User: My target is a bacterial CYTH domain-containing protein: MKWEIEKKFLVKGDSYKRAPFQHVTQGYLSEDKNRTIRIRIADNQGWLTIKGKSEGIKRIEFEYKIPGDDAMELLKLSLHQPIKKTRYLYEYKNHLFEVDEFHAANQGLVLCEIELKNESEQFDRPDFLGEEVSHDPRYYNLSLSITPFSTWKS

My starting design is a 66-residue minibinder: QNRANITPEEAANEEKLGLFEFLIRAAVRRGKVEAARRIVRRIMVQAVGPELADESYDELLERARQ

Predicted complex (target, then binder):
């Protein structure tokens, strides 16, 4: 049985900054969970990711490399302001911690994601992990594109 | 009904074309059909091959405008 479980944490301190990183811009062309269309640029490489419905053969994920300039043009079709972030790829004791430092409309937010094989998988915590926010939908990237962190205080 | 009447490949192509129609509809909504045309057609060729991409693009665009 293969379940992809993602946990999400607030981040404290800056020790993750020693890791390699990418500059990421991503936008969503749909808010429909049954038809997710995402454009992502990481450095100079673009990606179009399309996900269908979540079950059986209908959970088809298609991902296409596209030139960065084409991704920039497609990002103009985003429903909301694209997300801009720096993603640090922090390896710690056999797990990859993806630390996203958000910019622009989400400035001030830093989140860490870890993918686990199952809900009970153990992992060692790097010192920058803060409170777990996995079940708070405000921190989903799609949600942040709709209701940016900068608006949460109003 | 517990089984599809089409092959897995045909089902995948139908799903891809549905997703491309949605992408084309996004371009229509933003008034950017011409700017997106070349890019979308190129990705469709990669995704479903040149014959099906060529047969499908104008139909998808027509549906997206309705």
């Amino acid at each position: 049985m293969k379940w992809e479980i993602e946990k999400k944490f607030l981040v404290k301190g800056d020790s993750y900054k020693r890791a390699p990183f990418q500059h990421v811009t991503q936008g969503y062309l749909s808010e429909d969970k049954n038809r997710t269309i995402r454009i992502r640029i990481a450095d100079n490489q673009g990606w179009l990711t399309i996900k269908g419905k979540s079950e059986g053969i209908k959970r088809i994920e298609f991902e296409y490399k596209i030139p960065g300039d084409d991704a920039m043009e497609l990002l103009k079709l985003s429903l909301h302001q694209p997300i801009k972030k720096t993603r640090y790829l922090y390896e710690y004791k056999n797990h990859l911690f993806e630390v996203d430092e958000f910019h622009a409309a989400n400035q001030g937010l830093v989140l860490c994601e870890i993918e686990l094989k199952n809900e009970s998988e153990q992992f060692d915590r790097p010192d920058f992990l803060g409170e777990e926010v996995s079940h708070d939908p405000r921190y989903y990237n799609l949600s942040l594109s709709i209701t940016p962190f900068s608006t949460w205080k109003s | 009904q517990n089984r599809a009447n089409i092959t897995p490949e045909e089902a995948a192509n139908e799903e891809k074309l549905g997703l491309f129609e949605f992408l084309i509809r996004a371009a229509v909504r933003r008034g950017k059909v011409e700017a997106a045309r070349r890019i979308v057609r190129r990705i469709m060729v990669q995704a479903v091959g040149p014959e099906l991409a060529d047969e499908s693009y104008d139909e998808l665009l027509e549906r997206a405008r309705q």

Where do they meet?

Expert: All structures and outcomes here are model predictions, not experimental results. The binder's first two helices cover a hydrophobic patch formed by target strand residues Ile37, Leu48, Ile50, Phe62, Tyr64 and Ile66 and target helix residues Leu74 and Leu77. The target's Arg35, Asp70 and Glu73 add charge to the site.

User: With that design as the baseline, binder Leu23 in helix 1 grazes target Leu29, Ile37, Leu48 and Leu77, while binder Ile43 in helix 2 rests on target Leu48, Tyr64 and Ile66. How does binding shift, if at all, with Leu23→Tyr plus Ile43→Phe?

Expert: Predicted binding shifts sharply downward, and no reliable bound arrangement emerges. Two aromatic rings may overcrowd the center of the interface, though neither mutation can be blamed individually.

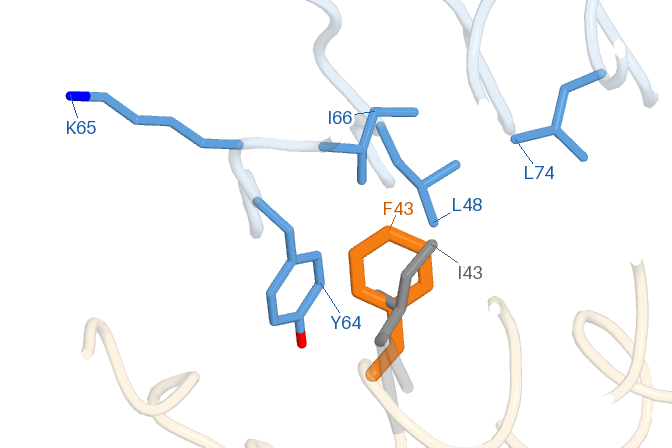
Ile43→Phe, old side chain gray and new orange, with target Leu48, Tyr64, Lys65, Ile66 and Leu74 in blue. Throughout, dashed lines are the polar contacts of just the one model drawn; only those that persist from model to model count as bonds in the text.

User: In helix 1, binder Ala11 has no steady contact and Phe20 lies against target Ile50. Is weaker binding predicted with Ala11→Tyr plus Phe20→Leu?

Expert: Yes, much weaker binding is predicted. The tyrosine only brushes target Glu55 and Ile60, the leucine scarcely reaches target Ile50, and contacts with target Leu48, Leu77 and Ser78 are lost elsewhere. The phenylalanine ring may help seat the helix, but this pair does not isolate it.

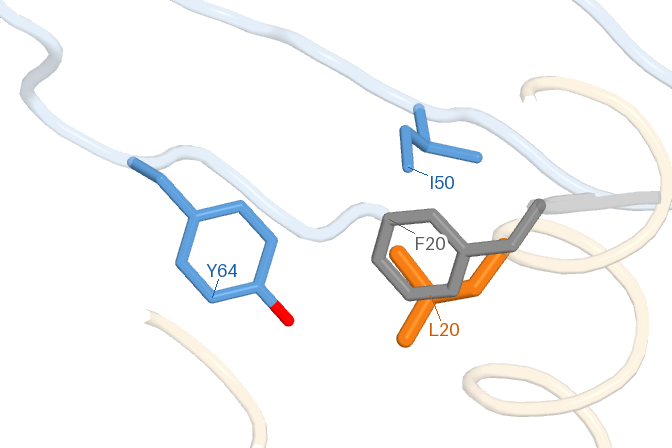
Phe20→Leu beside target Ile50 and Tyr64.

User: Binder Gln46 in helix 2 leans on target Tyr64. What does Gln46→Asp do to affinity?

Expert: It lowers the predicted affinity. Aspartate makes no lasting target contact, probably because it is too short to reach the ring, and its charge is costly to shield from water.

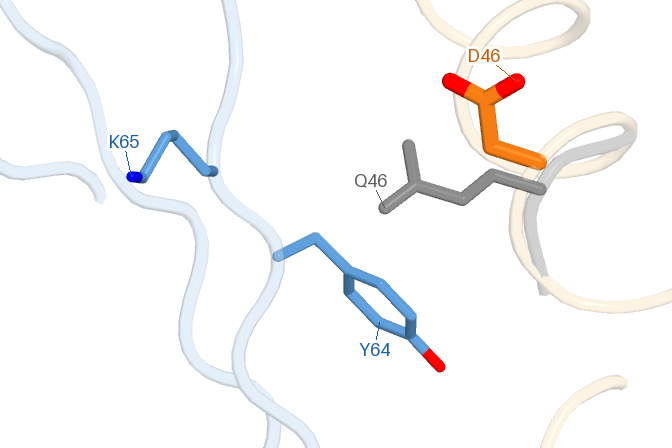
Gln46→Asp near target Tyr64 and Lys65.

User: Binder Arg30 in helix 1 touches target Leu77 and hydrogen-bonds to the backbone of target Ser78. Say whether Arg30→Val hurts or helps.

Expert: Neither, in the prediction, so the baseline stays. Valine keeps the Leu77 contact without the hydrogen bond, while binder Arg29 gains a bond to the backbone of target Leu29. The original bond seems dispensable or compensated.

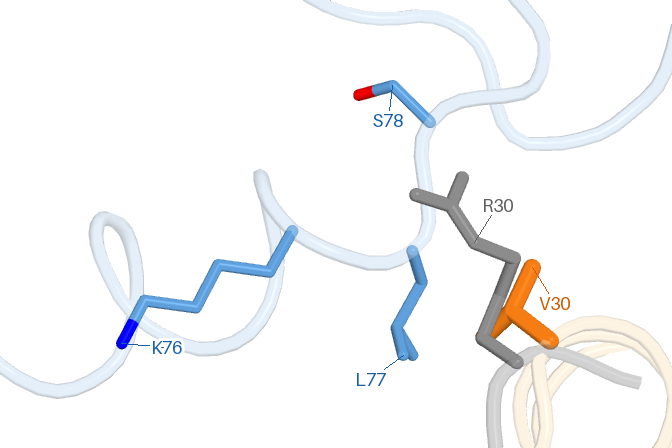
Arg30→Val with target Lys76, Leu77 and Ser78.

User: Binder Leu19 in helix 1 contacts target Arg35, Ile50 and Phe62, and binder Ile43 covers target Leu48, Tyr64 and Ile66. How does binding shift with Leu19→Gln plus Ile43→Glu?

Expert: It shifts far downward in the model, leaving no trustworthy placement. Burying an amide and a carboxylate against hydrophobic strands would likely strip away their water without offering replacement partners.

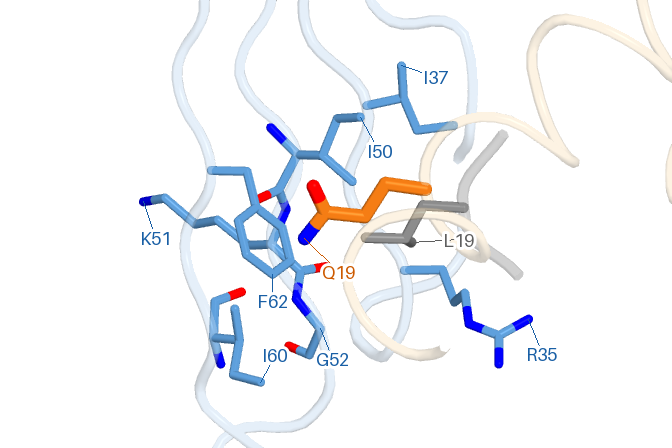
Leu19→Gln laid onto the baseline pose, with target Arg35, Ile37, Ile50, Lys51, Gly52, Ile60 and Phe62.

User: Binder Ala47 in helix 2 sits against target Tyr64. Would the Ala47→Val variant be expected to bind less well?

Expert: Yes, weaker binding is expected. Valine still meets Tyr64, but binder Ile43 and Gln46 both lose that ring. The extra bulk probably holds its neighbors away from the target.

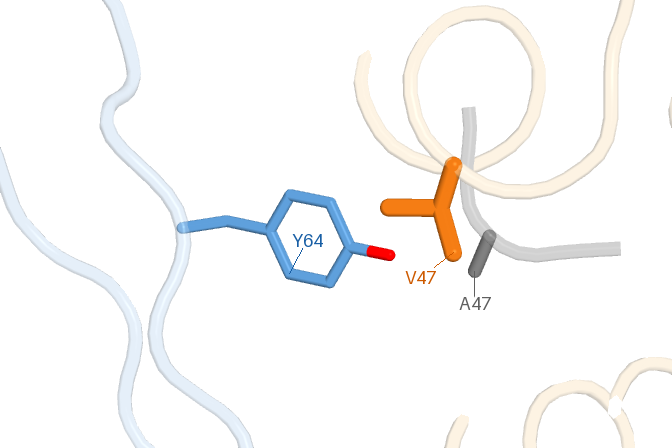
Ala47→Val beside target Tyr64.

User: Binder Lys16 in helix 1 lies along target Phe62. What does Lys16→Tyr do to affinity?

Expert: It lowers the computed affinity greatly. Tyrosine still contacts Phe62, and binder Ala27 loses target Leu77, but these contacts do not explain so large a drop.

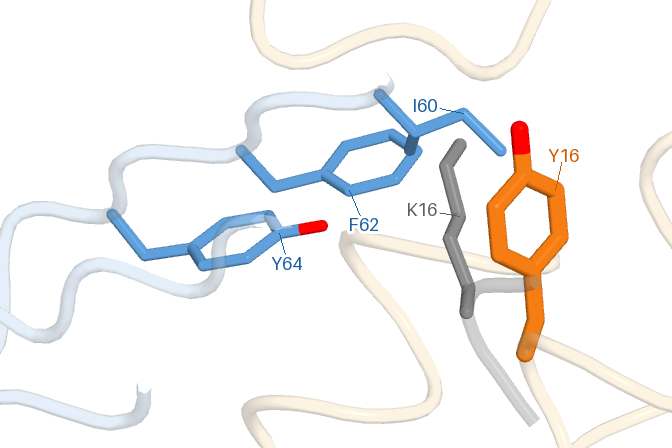
Lys16→Tyr with target Ile60, Phe62 and Tyr64.

User: In helix 1, binder Gly18 has no stable contact and Ala26 just reaches target Leu77. Does Gly18→Glu plus Ala26→Asp hurt or help?

Expert: It hurts predicted binding badly. The glutamate finds no steady partner, and the aspartate skims target Leu29 and Leu79. A charge among leucines is a plausible cost, although either mutation could contribute.

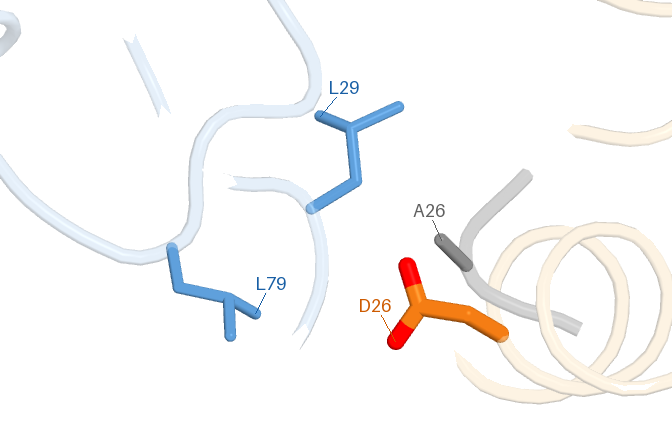
Ala26→Asp near target Leu29 and Leu79.

User: Binder Glu15 in helix 1 touches target Ile60, and binder Phe20 touches target Ile50. Which way does binding shift with Glu15→Leu plus Phe20→Asp?

Expert: Steeply downward, by prediction, with no dependable complex to inspect. Replacing an aromatic ring with a charge beside Ile50 is a likely problem, though the two mutations are not separated.

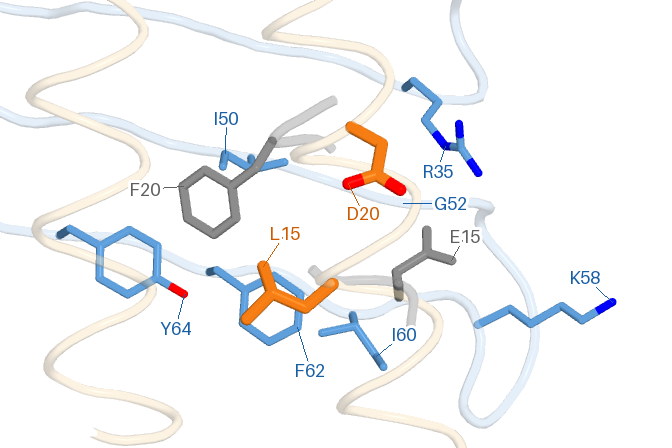
Glu15→Leu and Phe20→Asp laid onto the baseline pose, with target Arg35, Ile50, Gly52, Lys58, Ile60, Phe62 and Tyr64.

User: Binder Arg3, in a loop, has no regular contact, while Glu15 meets target Ile60. Would poorer binding be expected from Arg3→Ser plus Glu15→Phe?

Expert: No, comparable binding is expected, and neither mutation is kept. The serine stays free of the target, and the phenylalanine rests on target Gly52 and Phe62, perhaps trading one contact for others of similar worth.

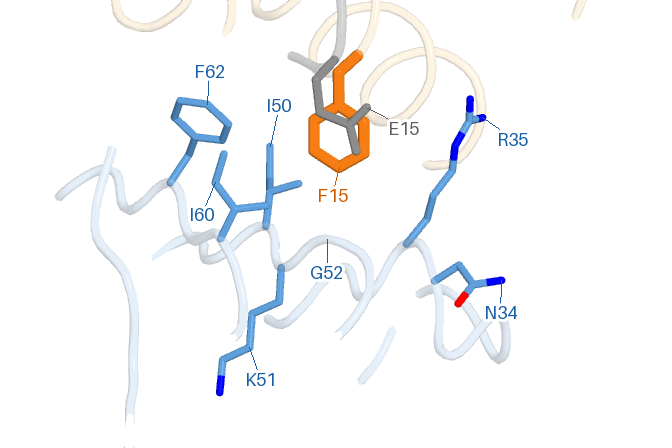
Glu15→Phe with target Asn34, Arg35, Ile50, Lys51, Gly52, Ile60 and Phe62.

User: Binder Leu19 presses against target Arg35, Ile50 and Phe62. What does Leu19→Ala do to affinity?

Expert: It raises the predicted affinity, and this variant becomes the baseline. Alanine nestles against target Ile37 and Ile50, while binder Glu15 leaves target Ile60. A smaller nonpolar side chain probably lets helix 1 settle better onto the strands.

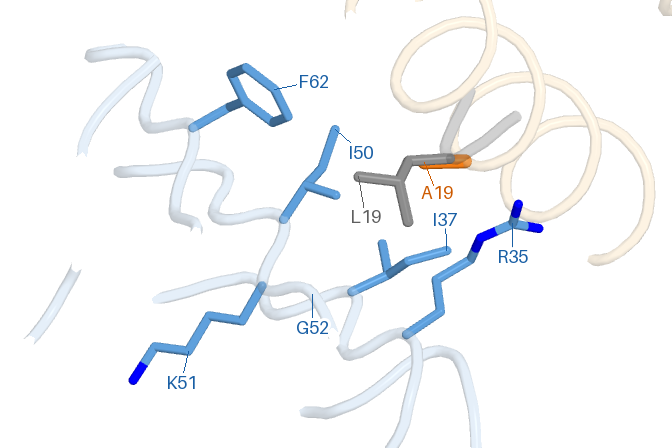
Leu19→Ala with target Arg35, Ile37, Ile50, Lys51, Gly52 and Phe62.

User: Now binder Gly18 grazes target Arg35, and binder Gln46 touches target Tyr64 and hydrogen-bonds to the backbone of target Lys65. Say whether Gly18→Ile plus Gln46→Pro hurts or helps.

Expert: It hurts modelled binding severely. Isoleucine gains packing against Arg35, but proline loses both of glutamine's interactions. Lacking a backbone amide hydrogen, proline may also distort helix 2.

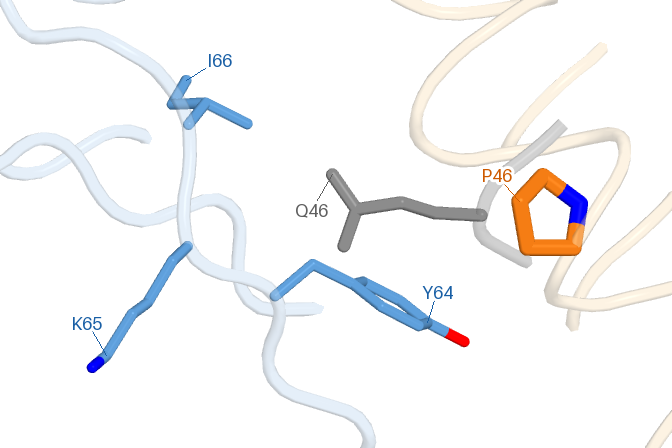
Gln46→Pro near target Tyr64, Lys65 and Ile66.

User: Binder Phe22 in helix 1 covers target Ser30 and Ile37, and binder Arg30 engages target Leu77 and Ser78. What do Phe22→Trp and Arg30→Lys together do to affinity?

Expert: Nothing meaningful; predicted affinity holds steady, and the baseline stays. Tryptophan turns to target Arg35, and lysine keeps Leu77 without the Ser78 hydrogen bond, again suggesting that bond is optional.

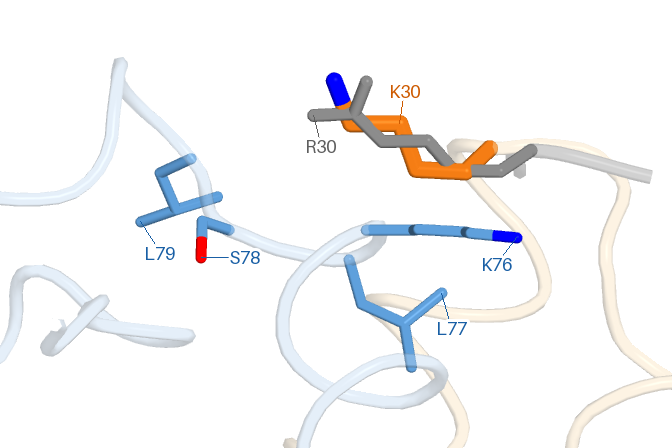
Arg30→Lys with target Lys76, Leu77, Ser78 and Leu79.

User: Binder Leu23 now rests on target Leu29, and binder Ile39 in helix 2 on target Asp70, Glu73 and Leu74. How does binding shift with Leu23→Ala plus Ile39→Met?

Expert: Computed binding shifts far downward. Both new residues keep those partners, but binder Arg38 loses its salt bridge to target Asp70, and binder Ile43 loses target Tyr64. The altered shapes may reseat helix 2 unfavorably.

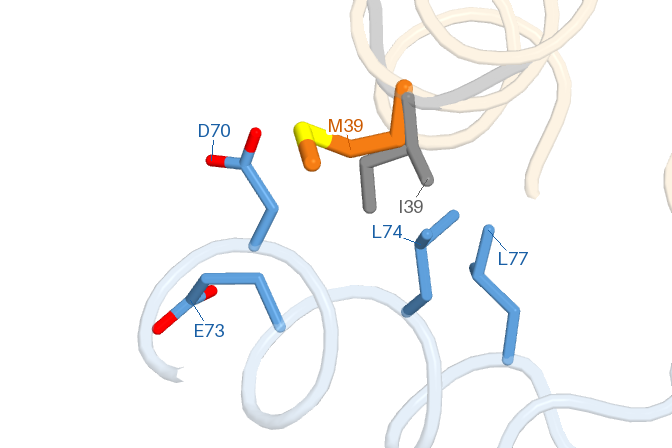
Ile39→Met, the old binder laid onto the new pose, with target Asp70, Glu73, Leu74 and Leu77.

User: Binder Lys16 contacts target Phe62, and binder Phe22 contacts target Ser30 and Ile37. Is weaker binding expected with Lys16→Ser plus Phe22→Tyr?

Expert: Yes, weaker binding is expected. Serine retains Phe62, while tyrosine meets target Arg35 and Ile37. Binder Leu23 loses target Leu29 and binder Arg38 loses its salt bridge, suggesting a disturbance that spreads across both helices.

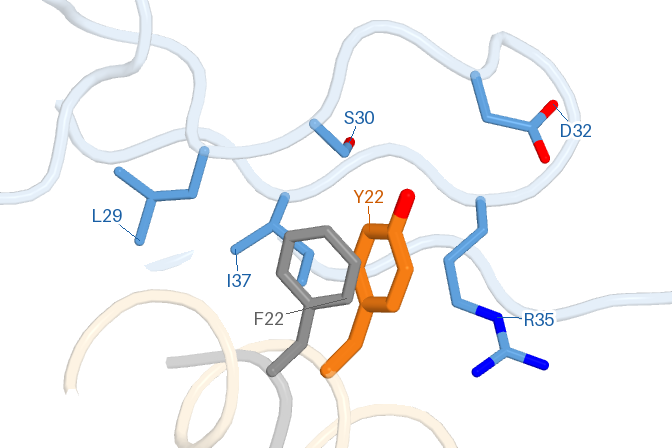
Phe22→Tyr with target Leu29, Ser30, Asp32, Arg35 and Ile37.

User: Binder Ala12 in helix 1 touches target Phe62, and binder Ile43 still covers target Leu48, Tyr64 and Ile66. Does Ala12→Tyr plus Ile43→Leu hurt or help?

Expert: It hurts, according to the prediction. Both positions keep their partners, and tyrosine adds packing and a backbone hydrogen bond with target Met1, while binder Leu23 loses target Leu29. The contacts offer no clear explanation.

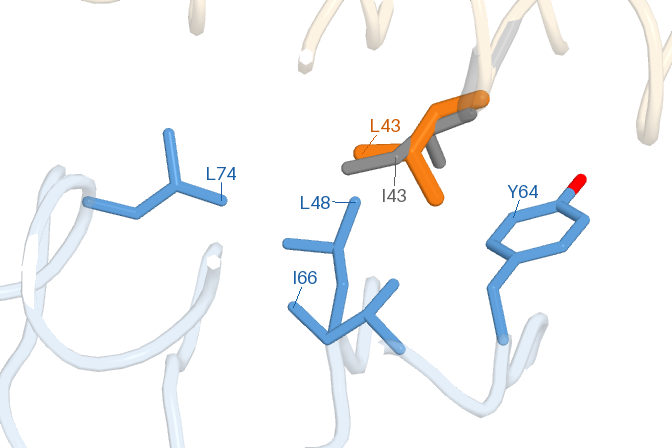
Ile43→Leu with target Leu48, Tyr64, Ile66 and Leu74.

User: In this baseline, binder Glu15 lies against target Phe62 and binder Leu23 against target Leu29. How does binding shift with Glu15→Phe plus Leu23→Val?

Expert: Predicted binding shifts upward, and both mutations join the baseline. Phenylalanine spans target Arg35, Ile50, Gly52 and Phe62, valine meets target Leu29 and Ile37, and binder Ala19 gains target Arg35. Glu15→Phe brings no gain alongside Arg3→Ser, so the ring may need smaller residues at binder positions 19 or 23, or valine may supply the benefit.

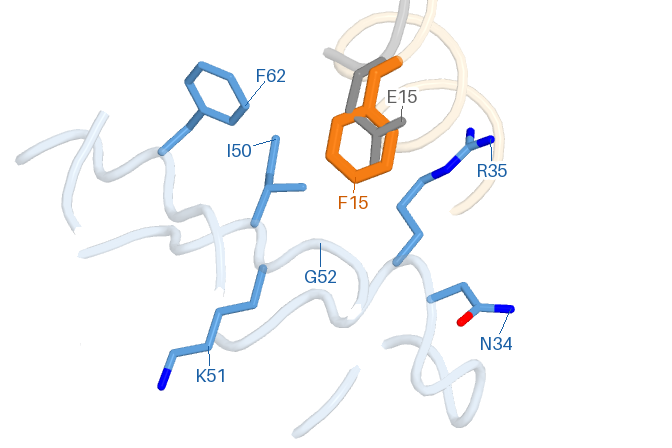
Glu15→Phe with target Asn34, Arg35, Ile50, Lys51, Gly52 and Phe62.

User: Binder Ala27 in helix 1 touches target Leu77, and binder Asp54 in helix 3 has no consistent contact. Is weaker binding predicted with Ala27→Phe plus Asp54→Glu?

Expert: No, better binding is predicted, and both are kept. The ring reaches target Glu73, Leu74 and Leu77, while the new glutamate stays unengaged. Binder Lys32 gains a salt bridge to target Glu73 and binder Phe20 regains target Ile50, though the hydrogen bond to target Ser78 goes. Fuller coverage of the target helix is the likely reason, but neither mutation is tested alone.

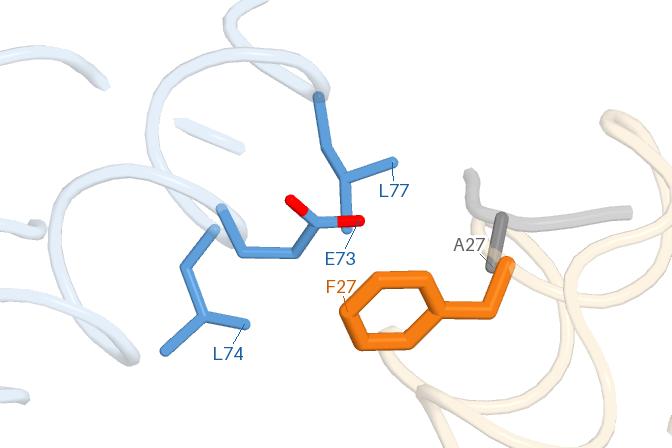
Ala27→Phe with target Glu73, Leu74 and Leu77.

User: Which design is best overall?

Expert: The variant carrying Glu15→Phe, Leu19→Ala, Leu23→Val, Ala27→Phe and Asp54→Glu has a confidently modelled interface and is predicted to bind far better than the start: QNRANITPEEAANEFKLGAFEFVIRAFVRRGKVEAARRIVRRIMVQAVGPELAEESYDELLERARQ

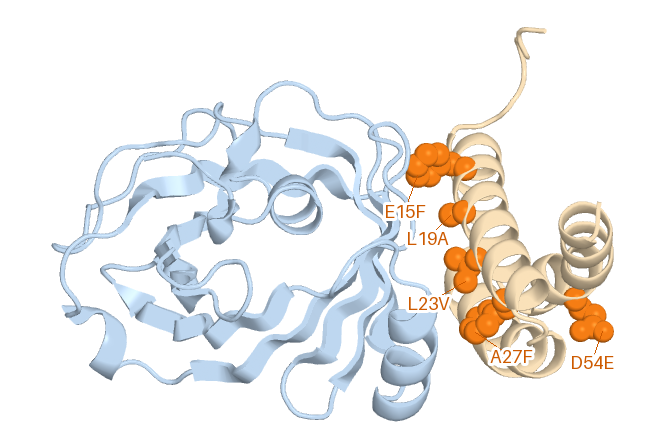
The whole final complex, target pale blue and binder pale orange, with side chains that differ from the start as orange spheres.

User: What does this target want from a binder?

Expert: The predictions favor a nonpolar face on helix 1, with small residues in the middle and rings at either end. Binder Ala19 and Val23 fit over target Ile37 and its neighbors, binder Phe15 covers target Ile50 and Phe62, and binder Phe27 covers target Leu74 and Leu77. Of these, only Ala19 is supported by a single mutation. Binder Lys16 and Phe20 appear worth keeping, as does a large ring at position 22, whereas position 30 tolerates valine or lysine.

On helix 2, they favor binder Ile39 and Ile43 for hydrophobic packing, Gln46 and a small Ala47 against target Tyr64, and binder Arg38 and Arg42 paired with target Asp70.

They disfavor tyrosine at binder position 16, aspartate at 46 and valine at 47. Paired mutations also argue against acidic residues at 20, 26 or 43, aromatic bulk at 23 and 43, and proline within helix 2. Matching each side chain to the available space appears to matter more than adding contacts.